User: The target is BlsA from Corynebacterium jeikeium, and the binder is a nanobody.

Target sequence: MVTKWIQNLSQSDLALLKNFVVQSGNIKSLSAQYSVSYPTMRARLDTLIEKIKIGDEEPDTFIAQLQAYAIDRKVPSQFVQEIAEIYYTRKE

Starting nanobody: QVQLQESGGGLVQPGGSLRLSCAASGRISDNYVMSWFRQAPGKEREFVAVAGWSGSSSFYADSVQGRFTVSRDDAKNTVYLQMNSLKPEDTAVYYCAIEEFPSGGPAKEYWGQGTQVTVSA

Backbone model:
Amino acid sequence: MVTKWIQNLSQSDLALLKNFVVQSGNIKSLSAQYSVSYPTMRARLDTLIEKIKIGDEEPDTFIAQLQAYAIDRKVPSQFVQEIAEIYYTRKE
Amino acid sequence: QVQLQESGGGLVQPGGSLRLSCAASGRISDNYVMSWFRQAPGKEREFVAVAGWSGSSSFYADSVQGRFTVSRDDAKNTVYLQMNSLKPEDTAVYYCAIEEFPSGGPAKEYWGQGTQVTVSA
Repeated sequence: MVTKWIQNLSQSDLALLKNFVVQSGNIKSLSAQYSVSYPTMRARLDTLIEKIKIGDEEPDTFIAQLQAYAIDRKVPSQFVQEIAEIYYTRKE
Repeated sequence: QVQLQESGGGLVQPGGSLRLSCAASGRISDNYVMSWFRQAPGKEREFVAVAGWSGSSSFYADSVQGRFTVSRDDAKNTVYLQMNSLKPEDTAVYYCAIEEFPSGGPAKEYWGQGTQVTVSA
């Protein structure tokens, strides 16, 4: 059984997580590995961190995946929240 | 296959403002970051700003912190750079970039043609 927060991660996210651990959390070394600037790596890591946090906070797997998808597709979080409210109302 | 189109450059007096736009077209994966760079004559291209995701912070070079603001219109797949309190030192060709993060190996980079910003009295 795959832990819920892992299920929300893309293959690119998983590779970045692995490389972050392999580099012992050294963001400078990680940036060099990807040939990007440090601020660029910070922005990319912030996206990964937000997706992990969603997986820990949202109990429904479908809504958690929708929220992670919205992050990847740059969809406003308010739109996803409105859908989630409709979804949970109907489940009652 | 990704194409980037910058616009909004021009001539402005010191202390003035400009808003640059960068529209992306073509197919890109969902794991990318959009950023701004600039290159003054005889100098290396330097980082200016990177657009954060909604709910994440954007990052800026020290030389522009507090004066420039990056924002996004994701419906148009466009990123903006609002440049306030412009100085002659900001004179450069400004480039938009997309950095795509694959499952391994270096990021794939896509660059626009650039737009000239000139700040002079």

What is the site like?

Model: It is mostly helical. The target's P39, T40 and A43 offer a surface of small side chains, with the charged R42, R44 and D46 close by. The site also takes in S12, Y34 and V36, and the stretch from I71 to K74, where a helix gives way to a loop. All three of the nanobody's CDR loops meet it, as do some framework residues. Numbering runs sequentially along each chain, without an antibody scheme. All structures and outcomes here are computed, not measured.

User: The binder's F59, in CDR2, rests against the target's P39, R42 and A43. Does F59->L improve complementarity at the interface?

Model: No, predicted binding is about the same, so the starting design remains the running best. Leucine keeps the contacts with P39 and R42 but loses A43. A fairly large aliphatic side chain can apparently do much of the ring's work.

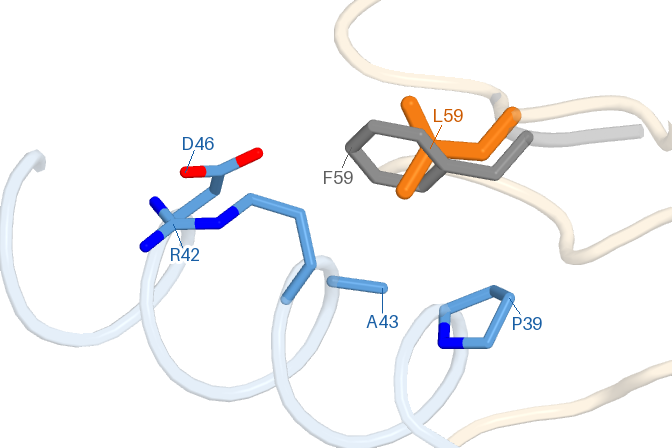
F59->L is shown with the old side chain in gray, the new one in orange, and the target's P39, R42, A43 and D46 in blue. Here and below, any dashes link polar atoms that lie close in one sampled model; a bond that most other predictions lack is treated as absent in the text.

User: In CDR1, D30 touches the target's D72 and has a backbone hydrogen bond to its K74. Would D30->E be a gain or a loss for binding?

Model: Neither one, by the prediction. Glutamate carries the same charge on a longer arm and still touches D72. The bond to K74 disappears, which suggests that the interface does not depend on it.

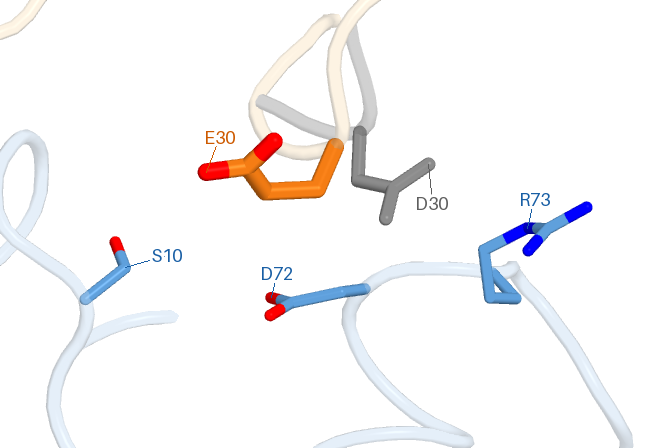
D30->E is shown with the target's S10, D72 and R73.

User: F101, in CDR3, lies among the target's Y34, V36, T40, M41 and R44, with a backbone hydrogen bond to S12. What happens to affinity when F101->N is introduced?

Model: Predicted affinity falls sharply. The variant cannot be placed reliably on the target, so its contacts are unknown. A small polar amide probably cannot fill the space that the phenyl ring occupies.

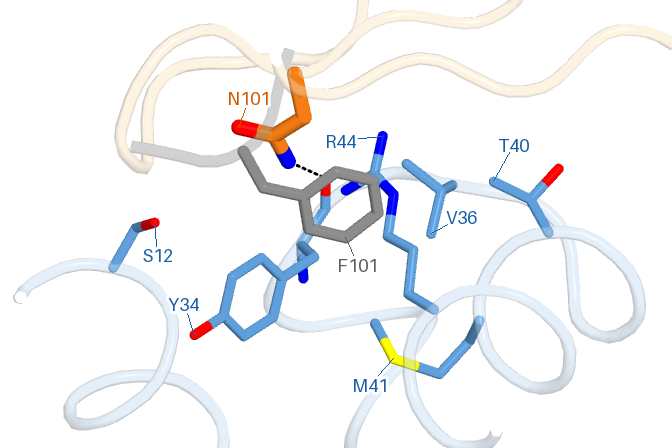
F101->N is shown among the target's S12, Y34, V36, T40, M41 and R44.

User: V50, in CDR2, sits against the target's P39 and A43. Would V50->F be a step backward for this binder?

Model: Yes, predicted binding worsens greatly, and no trustworthy bound arrangement emerges. Valine already reaches the helix, so a much bulkier ring may hold the two surfaces apart, even though it too is hydrophobic.

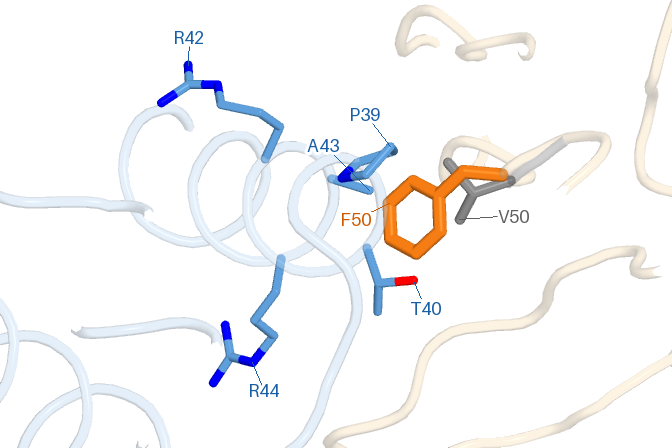
V50->F is overlaid on the earlier design's pose, beside the target's P39, T40 and A43.

User: Back at the binder's F101, in its niche around the target's Y34, V36 and M41, does F101->Y improve the fit?

Model: No, modelled binding is far worse, and the complex is too uncertain to read. Tyrosine keeps the ring and adds only a hydroxyl, so being aromatic is not enough. The niche may lack either room or a hydrogen-bond partner for that group.

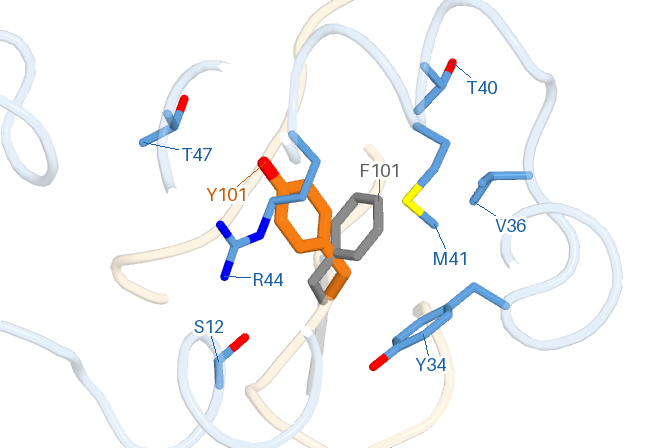
F101->Y is overlaid on the earlier pose, with the target's Y34, V36, M41, R44 and T47.

User: Would F101->D, replacing the same ring in the same niche, be a gain or a loss?

Model: A large predicted loss, with no dependable placement on the target. Aspartate might seem a partner for the target's R44, but it likely gives up the ring's packing and puts a charge among nonpolar groups.

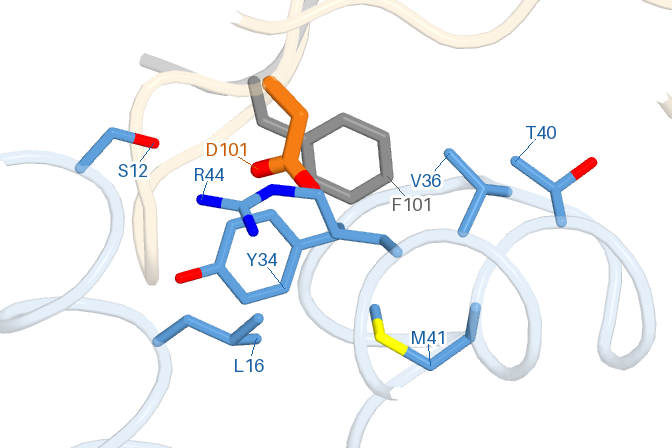
F101->D is overlaid on the earlier pose, with the target's L16, Y34, V36, M41 and R44.

User: A107, in CDR3, makes a backbone-to-backbone hydrogen bond with the target's Y34. What does A107->K do to affinity?

Model: Affinity is expected to fall, and the binding geometry becomes uncertain. Lysine could in principle make the same bond, but backbones that pair closely may leave little space for a long, charged side chain.

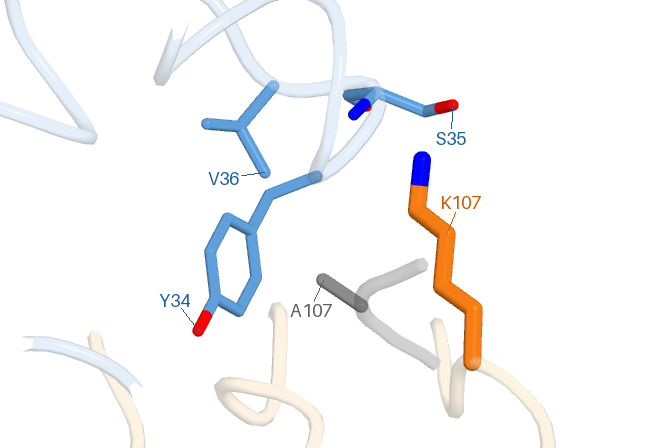
A107->K is overlaid on the earlier pose, next to the target's Y34, S35 and V36.

User: S103, also in CDR3, touches the target's Q11. Would S103->I be a step backward?

Model: No, the prediction is more like standing still. Isoleucine touches the same Q11, and extra hydrophobic bulk seems to earn little against that polar neighbor. The starting design is still the running best.

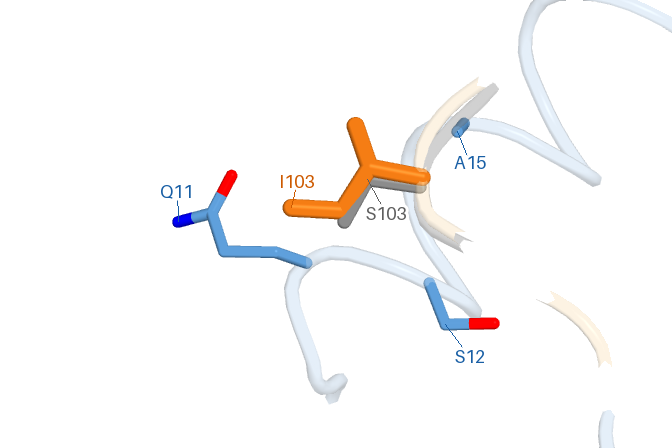
S103->I is shown with the target's Q11, S12 and A15.

User: S57, in CDR2, only grazes the target's D46. Does S57->R improve complementarity?

Model: Yes, predicted binding improves, and this variant becomes the running best. Arginine lies against D46 and forms a salt bridge with it. It also comes near the target's positively charged R42, but the favorable pairing appears to outweigh that repulsion.

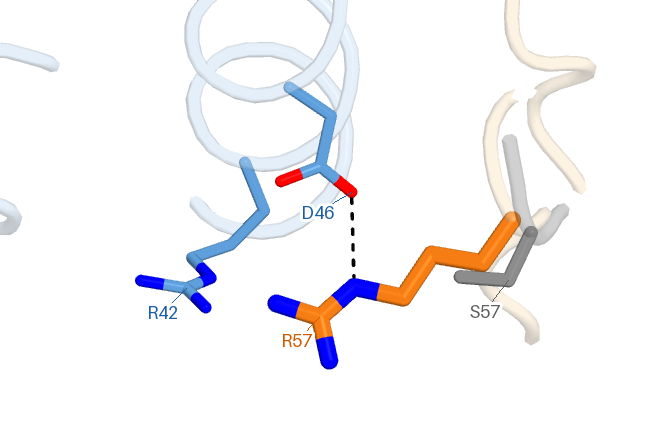
S57->R is shown with the target's R42 and D46.

User: With R57 carried forward, the binder's F59 still covers the target's P39, R42 and A43. Is F59->V a gain or a loss?

Model: A loss in computed binding, with no reliable picture of the new contacts. Leucine is tolerated here in the starting design, so the likely trouble is that valine, shorter and branched near the backbone, cannot reach across the patch.

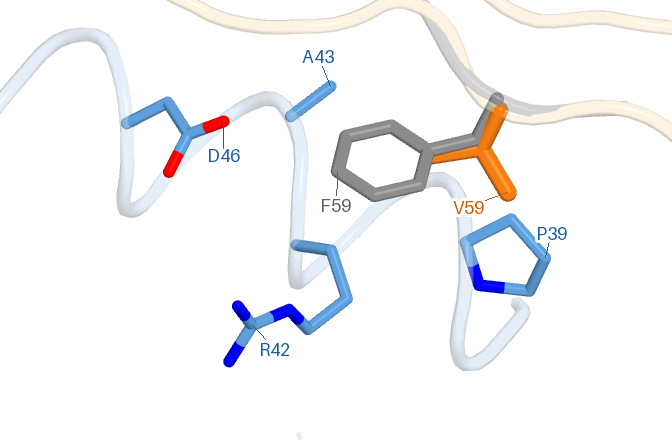
F59->V is overlaid on the earlier pose, with the target's P39, R42, A43 and D46.

User: In this running best, F101 keeps its contacts with the target's S12, Y34, V36, T40, M41 and R44. What happens to affinity with F101->D now?

Model: Predicted affinity again falls steeply, and the binder has no well-defined position. The salt bridge in CDR2 apparently cannot make up for losing the ring.

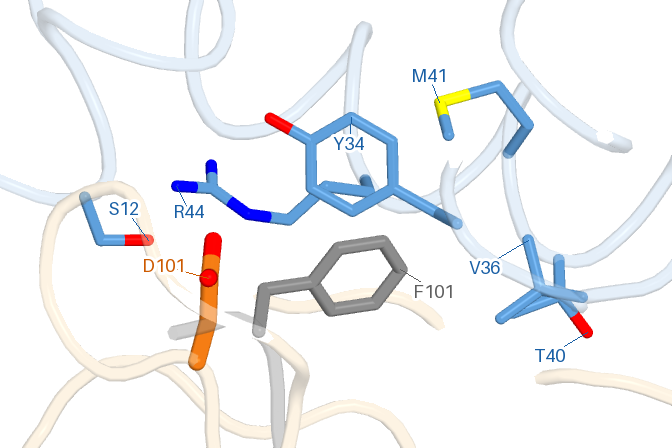
F101->D is overlaid on the earlier pose, among the target's S12, Y34, V36, T40, M41 and R44.

User: A51, in CDR2, has no consistent contact with the target. Would A51->G set the binder back?

Model: No, it is a predicted step forward, and G51 joins R57 in the running best. Glycine makes no consistent contact either, but hydrogen bonds appear in CDR1. The binder's I28 gains a backbone bond to the target's R73, and the binder's N31 bonds to the target's S12 and D72. Removing a methyl group and freeing the backbone may let the neighboring loops settle differently.

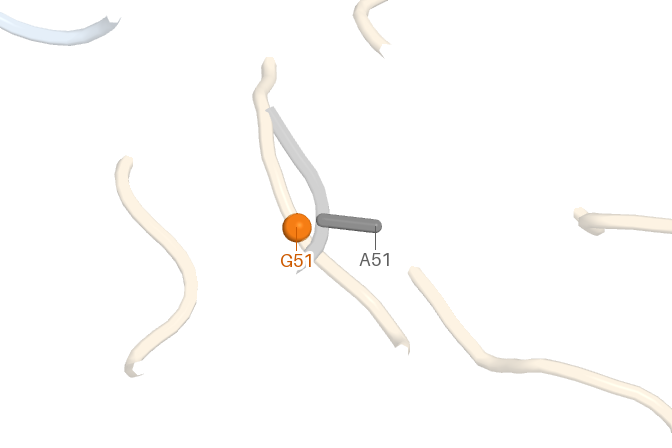
A51->G is shown with the old binder overlaid on the new pose and no target residue near enough to draw.

User: In this design, D30 in CDR1 no longer has a lasting contact with the target. Does D30->Y improve the interface?

Model: Yes, modelled binding improves, and Y30 is carried forward. The tyrosine itself only brushes the target's D72. Elsewhere, the binder's N31 gains a hydrogen bond to the target's T47 and packing against D72, while giving up bonds to S10 and S12. Framework residue F47 picks up the target's S37, and the binder's V33 loses the target's R44.

Removing a negative charge near D72 may help, which would fit the neutral result with glutamate, where the charge stays. The shifted contacts could matter just as much.

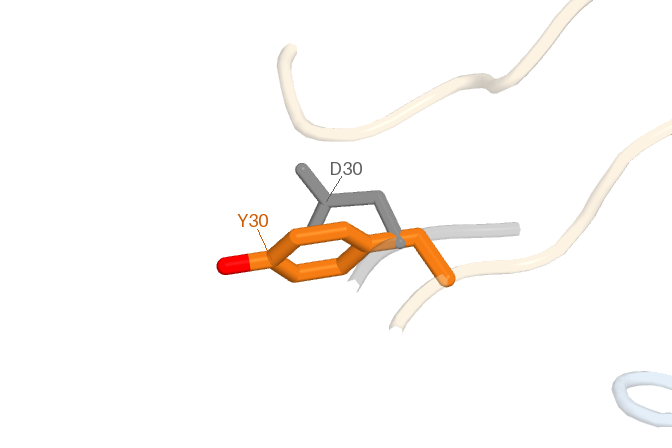
D30->Y is shown with no target residue near enough to draw.

User: P102, in CDR3, makes only glancing contact with the target's S12. Would P102->T be a gain or a loss?

Model: A predicted loss. Threonine lightly touches the target's S12 and A15. The binder's N31 trades its bond to the target's T47 and its packing on D72 for a bond to S10. The binder's F47 loses the target's S37, although V33 in CDR1 gains the target's T40 and R44. Proline restricts the backbone, so it may be holding CDR3 in a useful shape next to F101.

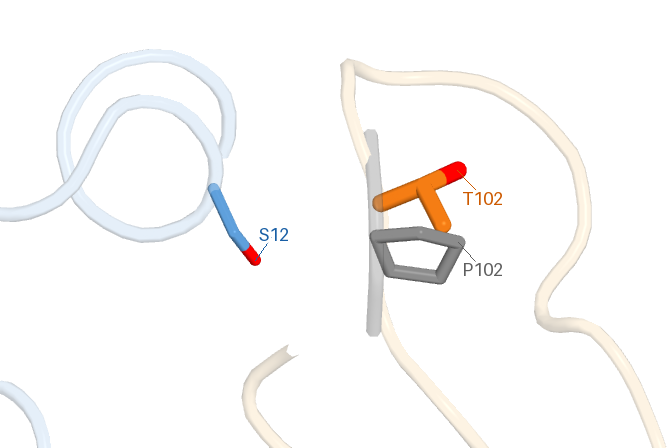
P102->T is shown beside the target's S12.

User: N31, in CDR1, lies against the target's R44 and D72 and hydrogen-bonds to T47 and D72. How does affinity respond to N31->S?

Model: Computed affinity holds steady, and the running best keeps asparagine. Serine still touches and bonds to D72 but loses R44 and T47. A small polar side chain that reaches D72 therefore seems sufficient.

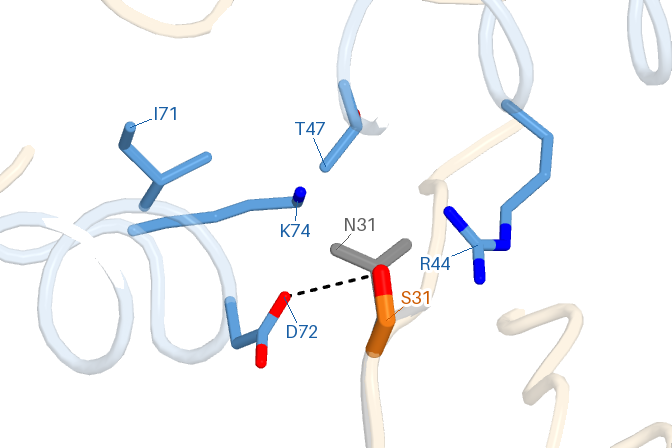
N31->S is shown with the target's R44, T47, I71, D72 and K74.

User: The binder's R57 has its salt bridge to the target's D46, close to R42. Would R57->H be a step backward?

Model: Yes, binding is predicted to worsen. Histidine touches D46 and hydrogen-bonds to it, including through the backbone, but the salt bridge is gone. In CDR1, N31 leaves the target's T47 and D72 for S10 and S12, while the binder's Y30 settles against D72. Histidine is mostly neutral, and since arginine also does better than serine, a positive charge with long reach is probably what counts.

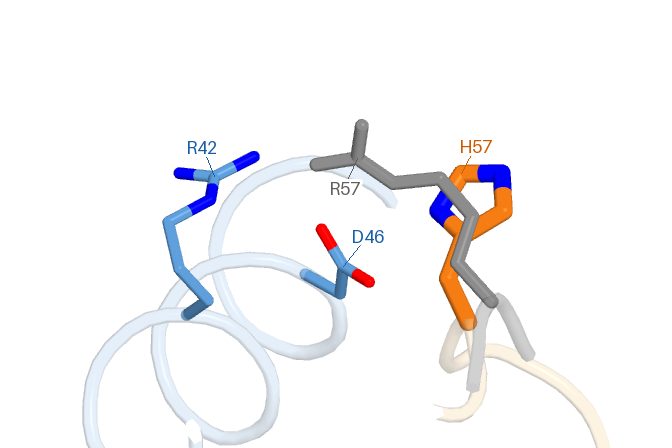
R57->H is shown with the target's R42 and D46.

User: I28, in CDR1, has a backbone hydrogen bond to the target's R73. Does I28->M improve complementarity?

Model: No, predicted binding is essentially unchanged, so isoleucine stays. Methionine keeps the same bond, and a contact made through the backbone plausibly depends little on which of these side chains is present.

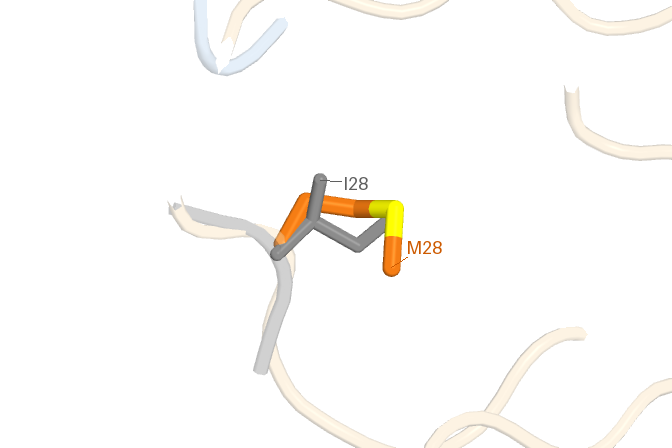
I28->M is shown with no target residue close enough to include.

User: Next along the binder, S29 just skims the target's R73. Is S29->R a gain or a loss?

Model: Neither one, as modelled, and serine stays. Arginine also only skims R73. The two positive side chains presumably stay far enough apart to avoid much repulsion.

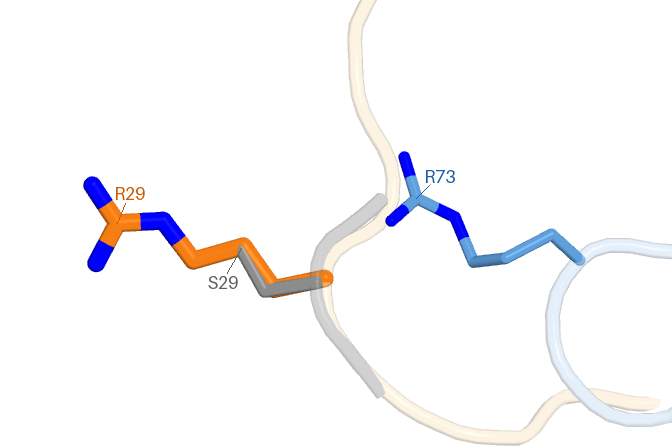
S29->R is shown near the target's R73.

User: The binder's F101 now rests on the target's Y34, V36 and R44 and keeps its backbone bond to S12. What happens to affinity when F101->Y enters this design?

Model: Predicted affinity falls a long way, with no credible bound arrangement. As in the starting design, the added hydroxyl seems not to fit, and the changes in CDR1 and CDR2 do not rescue it.

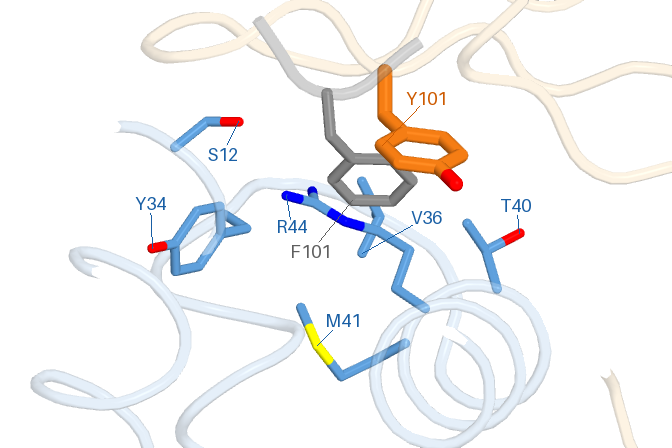
F101->Y is overlaid on the earlier pose, among the target's S12, Y34, V36, T40, M41 and R44.

User: Which design is best overall?

Model: The one carrying S57->R + A51->G + D30->Y. Its predicted binding is far better than that of the starting design, and its interface is modelled with confidence.

Final sequence: QVQLQESGGGLVQPGGSLRLSCAASGRISYNYVMSWFRQAPGKEREFVAVGGWSGSRSFYADSVQGRFTVSRDDAKNTVYLQMNSLKPEDTAVYYCAIEEFPSGGPAKEYWGQGTQVTVSA

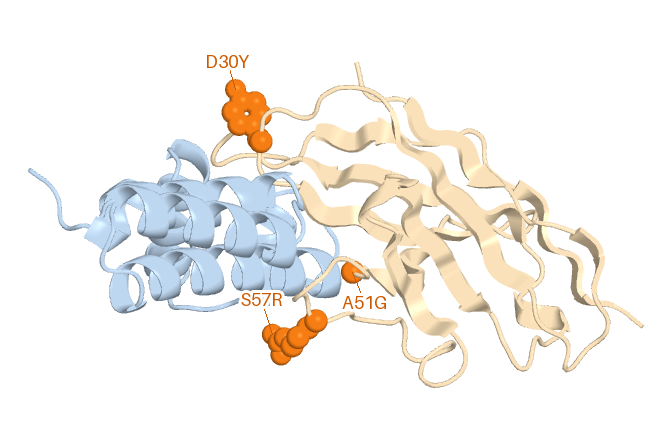
The whole final complex is shown with the target in pale blue, the binder in pale orange, and the side chains that differ from the start as orange spheres.

User: What does this target want from a binder?

Model: Above all, the predictions favor phenylalanine at binder position 101, against the target's Y34, V36 and R44. Over the target's P39 and A43, they favor hydrophobic side chains of matching size: a compact valine at binder position 50, and phenylalanine or leucine at 59. At 57 they favor arginine, to pair with the target's D46.

They also favor glycine at binder position 51, tyrosine at 30 and proline at 102, which touch the target little if at all and may act indirectly. A small polar residue suits 31, while 28, 29 and 103 tolerate the mutations tried. The binder's Y32, F47, W53 and E99 also contribute contacts, but no variant tests them.

The predictions argue against asparagine, aspartate or even tyrosine at 101, and against a bulky ring at 50. Less strongly, they disfavor valine at 59, lysine at 107, threonine at 102 and histidine in place of arginine at 57.